Designing a minibinder against a four helix bundle protein

How do you cover a greasy patch on a protein while satisfying the charges around it? That was the problem posed by our target, a four helix bundle protein from Lewinellaceae, whose helices presented hydrophobic side chains beside acids and arginines.

The target sequence: MTADQLEARLIMFGVNCTLLTRRLPIEQYYDAKNAAHQLVRSASSPGFHYGETRAAESSRDFLHKLKLGLKELRESRNTLRYIYYLKYLPEEDVLALIRESTELIAIFTSSAKKVQMKMAS

The starting minibinder, 66 residues long: MIAALKDFQRKVKNGEFKSAKELDDYFKKLYERALKEIDDSEKPKKLFMENLLMYIKLRSKLRAQE

In silico complex, binder last:
């Protein structure tokens, strides 16, 4: 997978999470409103910051920005898991995004490890 | 929303973006609008994904010229 493809995938993850939150009963339930707000913030961030990550000035800068994105991806997955257990939405729709976040986390984790190994050599 | 997405494609084909900054500023506005207006239907999402790939590719080209 190219860096261009990964950037597009991250941005679409943010879009898909945002579209999911529109289906939560945010007018009726505080937990739904709170989860929607948290997910939109955390899921929209990695895609738009990955463009800056790709333009990083050094390996240290690149690694730092990767780790910030990784933190946001993990927060997104945790919020999606929370939404799953609230049971407001079809299980498969939420599970699909949990799986996507898990794959993106794995990609960022692998990339961070590779950069750390190169910096140590 | 579809009209705005097609307008972006037209601007790219016509070479209307002179710098990476101009492209970034335009696409940020398009993205923010898309978050508000794109519904869950397949056609608008597919068209946005096409625009996104066009944006990323053109941005790389413009940054290389700078």

All structures and binding outcomes here were computed predictions, and none was measured. At the outset, the binder's second helix lay against target I11, V15, T18 and F48, while its third ran along the target from D4 to L19. A script made each candidate by mutating the incumbent, the best design so far.

1. We began with Y31→F and M49→Q. The tyrosine had rested on target I11 and F48, the methionine on target A8 and M12. The calculation strongly favored the pair, and both were kept. Binder F31 added target V15, Q49 held only target M12, and binder L53, K57 and S60 picked up target Q5 or D4. Losing the hydroxyl may have suited the ring's nonpolar surroundings, though neither mutation was tested alone.

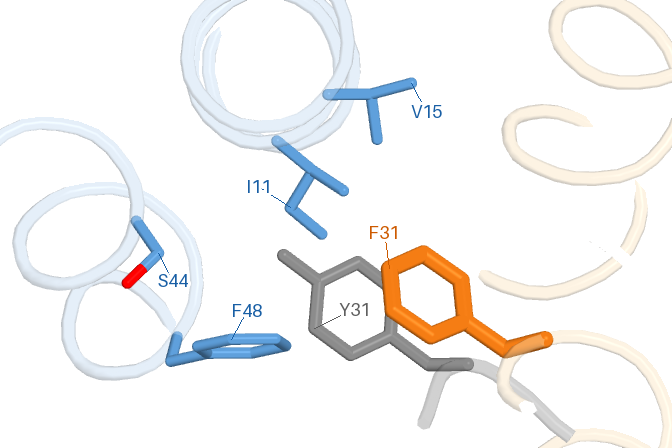
Y31→F beside target I11, V15, S44 and F48, with the old side chain gray, the new one orange and target residues blue. In every panel, a dashed line is a polar contact in that particular model; the discussion ignores those that don't recur across predictions.

2. Next came D39→E, at a loop residue that grazed target L19, and K57→F, at a lysine lying against target D4. The modelled interface deteriorated sharply. The glutamate remained peripheral, and the phenylalanine hardly reached D4. Removing a positive charge beside that acid was a plausible cost.

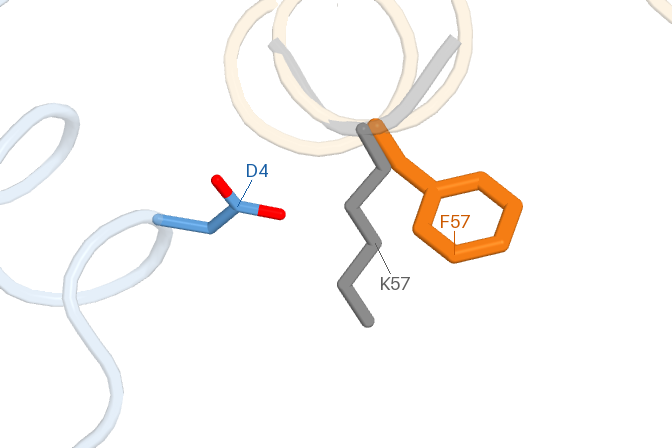
K57→F beside target D4.

3. This candidate combined F31→Y, over target I11, V15 and F48, with L53→E, against target Q5. It was heavily disfavored by the calculation. The tyrosine lost V15, and the glutamate found no lasting partner. Either the restored hydroxyl or the exchange of leucine for an acid could have been responsible.

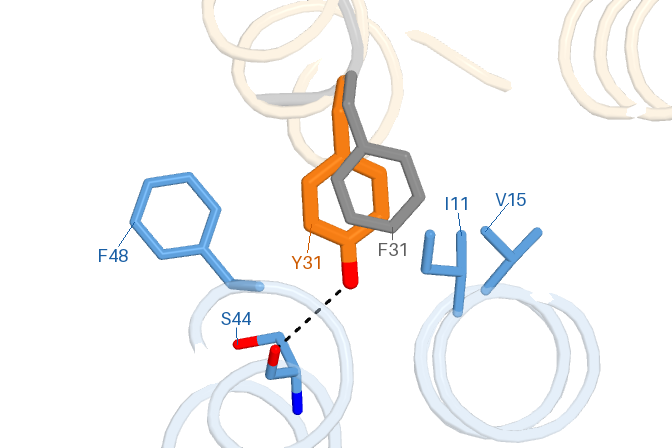
F31→Y near target I11, V15, S44 and F48, with the old binder laid onto the new pose.

4. D39→I and L53→I put isoleucines at the fringe of target L19 and at the contact with target Q5. The calculation came down firmly against them. Binder I39 only brushed target V15 and L19, I53 only brushed target A8, and binder D40 lost its salt bridge to target R23. Hydrophobicity without close packing apparently offered little.

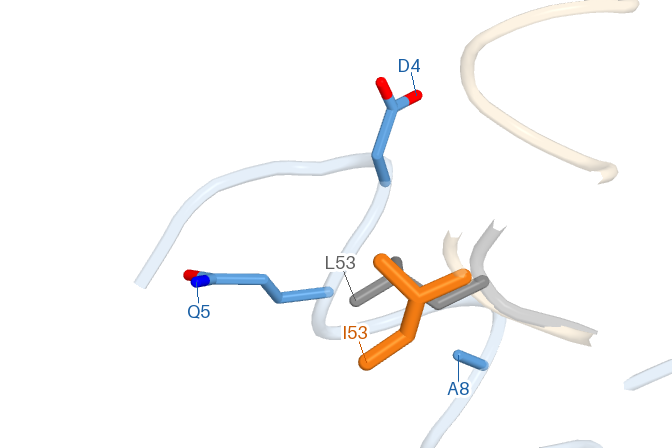
L53→I near target D4, Q5 and A8.

5. L53→A, by itself, shortened the leucine that touched target Q5. The modelled interface became much worse. Alanine made no steady contact, and binder K57 and S60 both let go of target D4. This suggested that a large side chain here helped seat the neighboring stretch of helix.

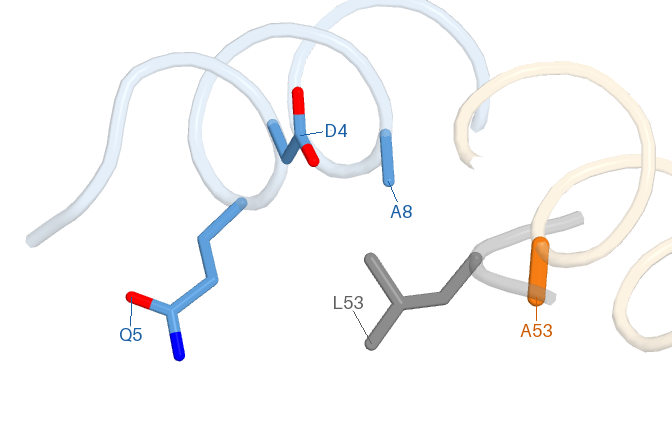
L53→A near target D4, Q5 and A8.

6. F31→L replaced the ring covering target I11, V15 and F48, while D39→E lengthened the acid near target L19. The pair was strongly disfavored. Leucine retained only target F48, and the glutamate had no stable contact. Leucine probably could not span the patch as the ring had.

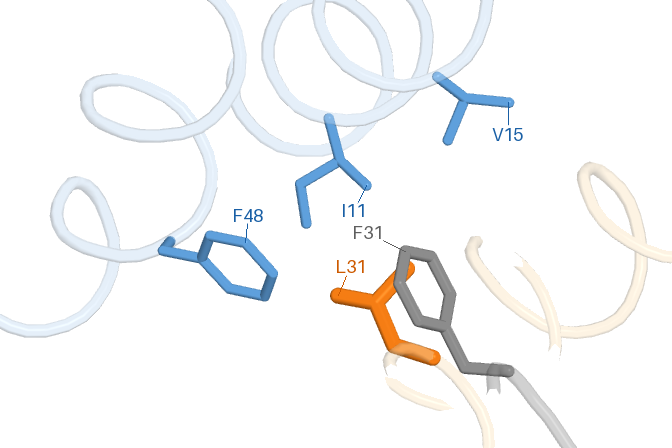
F31→L beside target I11, V15 and F48.

7. On the third helix, I56→L altered a residue packed against target D4, E7 and A8, and S60→A altered one hydrogen-bonded to target D4. A large deterioration followed in the model. Leucine kept the same partners, but alanine could not make the hydrogen bond. That loss may have mattered, as may the changed branching at position 56.

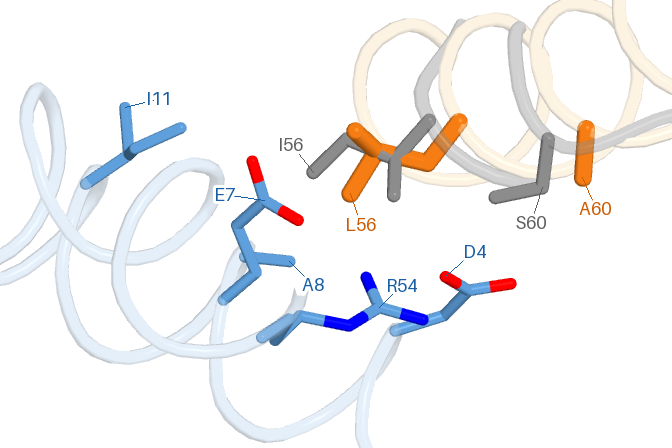
I56→L and S60→A near target D4, E7, A8, I11 and R54.

8. F31→L returned, now with D39→Y, again changing the ring on target I11, V15 and F48 and the aspartate skirting target L19. The calculation much preferred the incumbent. Tyrosine found no steady hold, and leucine again lost I11 and V15. The repetition pointed toward a need for the ring, although position 39 had changed both times.

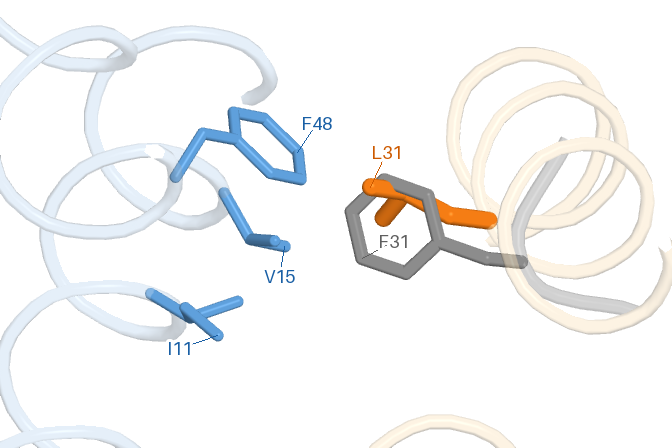
F31→L with target I11, V15 and F48.

9. L52→A and L53→F changed adjacent leucines, the first touching target A8, I11 and M12, the second target Q5. The modelled interface improved, and this became the incumbent. Binder A52 kept only target I11, while F53 settled on target A8. Farther away, binder K28 and E32 reached target F48, and binder K36 gained a backbone hydrogen bond to target R22, though some other contacts lapsed, including binder F31 with target V15. Redistributing bulk perhaps let the helices reseat, but the credit belonged to the pair.

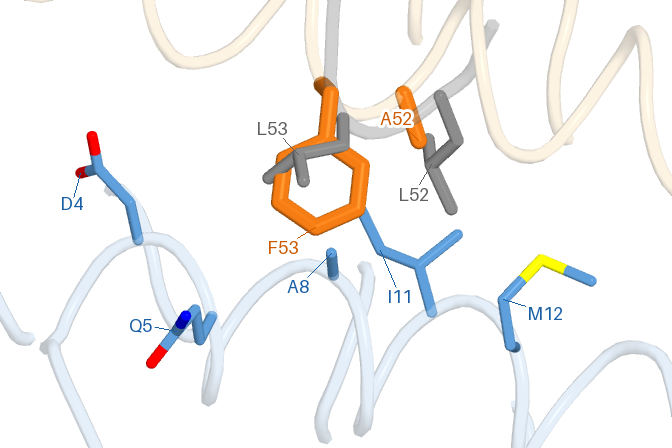
L52→A and L53→F near target D4, Q5, A8, I11 and M12.

10. F31→R and K36→R introduced two arginines. The phenylalanine had covered target I11 and F48, and the lysine's backbone had bonded to target R22. This candidate was disfavored by a wide margin. The backbone bond survived, while binder R31 touched target F48 and hydrogen-bonded to the backbone of target G47 and F48, but left I11. Those bonds seemingly did not repay placing a charge on a nonpolar patch.

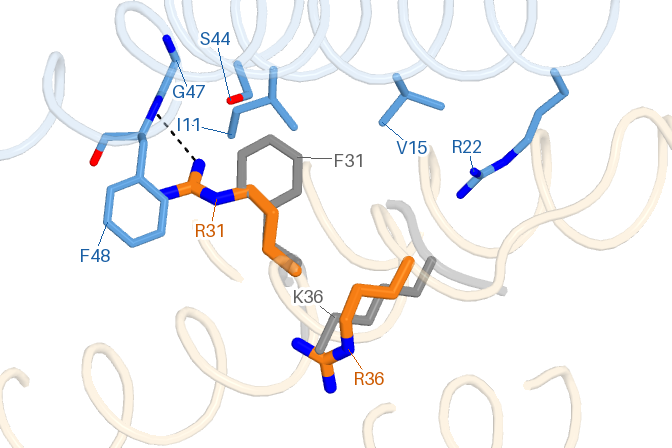
F31→R and K36→R near target I11, V15, R22, S44, G47 and F48.

11. D24→T changed a second-helix residue that had no steady contact with the target. The calculation favored it, and it was carried forward. Threonine made no such contact either, yet binder F27 now reached target F48, and binder F31 gained target V15 and S44, while binder E32 lost its contact. The benefit was presumably indirect, perhaps a shift in how the helix presented its rings.

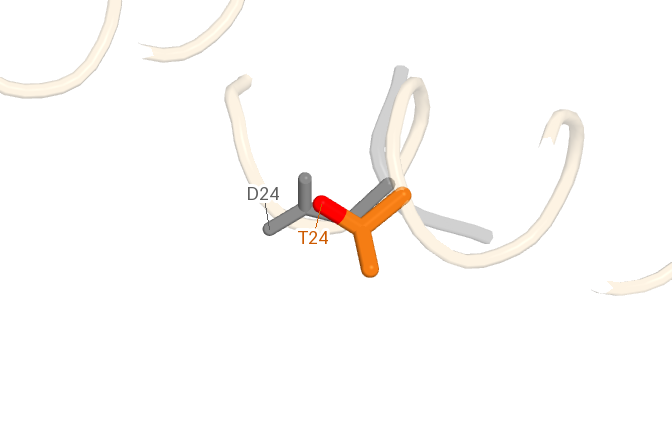
D24→T, with no target residue close enough to be drawn.

12. K36→Y, alone, replaced the lysine whose backbone bonded to target R22. The modelled interface deteriorated greatly. That bond persisted, but binder F27, D40 and R63 lost their packing against target F48, L19 and A55, respectively. The local contact did not explain the result, though the scattered losses hinted at a wider disturbance.

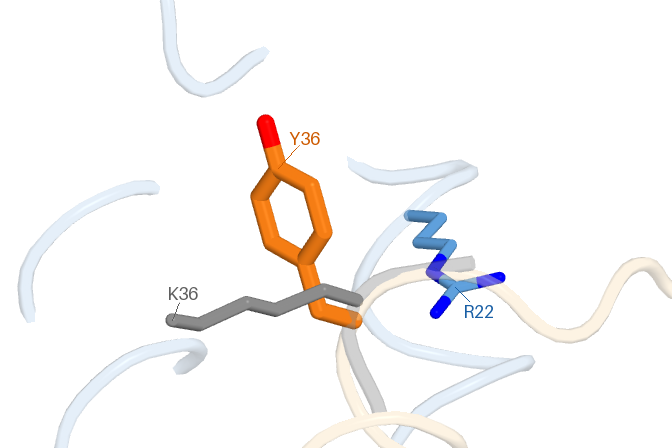
K36→Y beside target R22.

13. Then came K28→L and R59→T. The lysine had leaned on target F48, and the arginine had formed a salt bridge with target E7, near the like charge of target R54. The calculation strongly disfavored the combination. Leucine kept its contact, but threonine made none, and the ring contacts gained in candidate 11 disappeared. The salt bridge may have been worth more than any relief from repulsion.

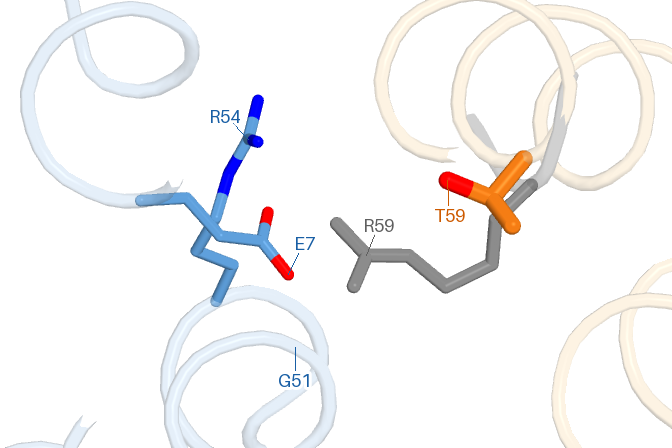
R59→T near target E7, G51 and R54.

14. D40→S and Q49→E changed residues resting on target L19 and M12, respectively. The calculation was essentially indifferent, so the incumbent stayed. Serine scarcely reached L19, while glutamate still lay against M12. Both positions seemed tolerant of these polar exchanges, unless opposing effects cancelled.

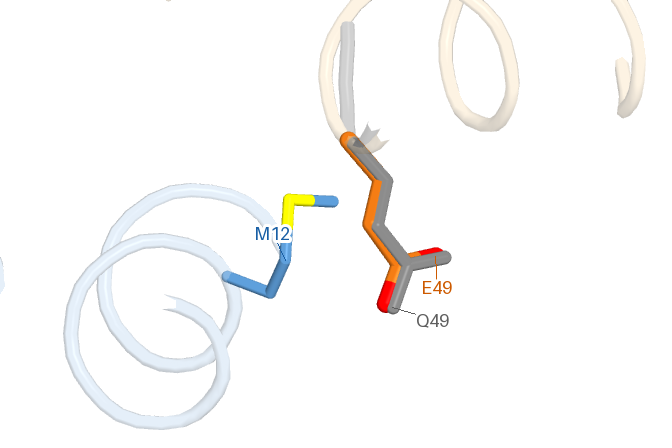
Q49→E beside target M12.

15. Q49→M restored the original residue opposite target M12, and R59→L replaced the arginine paired with target E7. The candidate was heavily disfavored. Its placement on the target was too uncertain for contacts to be read. Losing the salt bridge would fit candidate 13, but neither candidate isolated that change.

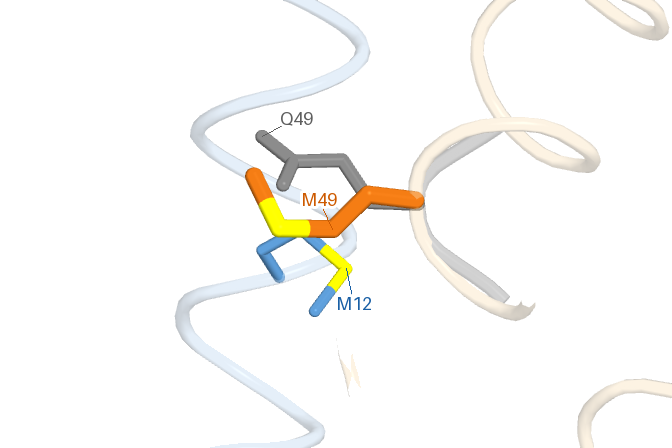
Q49→M beside target M12, with the variant laid onto the earlier design's pose.

16. A34→E put an acid where alanine had just grazed target R22. The modelled interface deteriorated. Glutamate formed no salt bridge with that arginine, and binder F31, D40 and F48 lost contact with target S44, L19 and I11, respectively. A nearby opposite charge was apparently not enough, and why the packing changed was unclear.

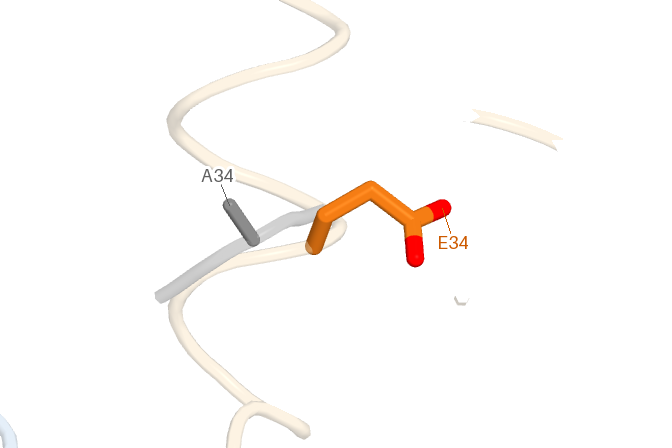
A34→E, with no target residue near enough to be shown.

The best design overall was candidate 11, carrying D24→T, Y31→F, M49→Q, L52→A and L53→F. The calculation favored it greatly over the start, and its interface was predicted with confidence.

Its sequence: MIAALKDFQRKVKNGEFKSAKELTDYFKKLFERALKEIDDSEKPKKLFQENAFMYIKLRSKLRAQE

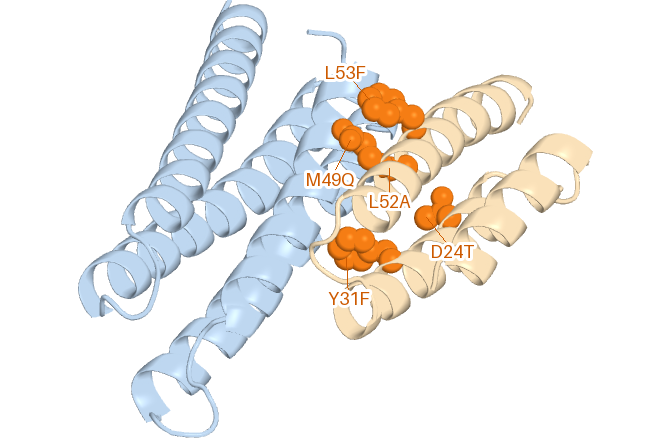
The whole final complex, with the target pale blue, the binder pale orange and side chains that differ from the start as orange spheres.

So what did this target want? At the center, the predictions favored aromatic coverage: binder F31 over target I11, V15, S44 and F48, supported by the binder's own F27, L35 and F48. On the third helix, they favored small A52 beside bulky F53, which covered target Q5 and A8, with binder I56 alongside. Away from direct contact, they preferred threonine to aspartate at binder position 24.

Around the rim, the favored design matched charges, pairing binder K57, R59 and R63 with target D4, E7 and E52. Binder K45 hydrogen-bonded to target N16, and the backbone at binder positions 35, 36 and 38 held target R22.

On single-mutation evidence, the predictions argued against alanine at binder position 53, tyrosine at 36 and glutamate at 34. With less certainty, because those mutations came in pairs, they also argued against tyrosine, leucine or arginine at 31, and against stripping away the polar partners of target D4 and E7.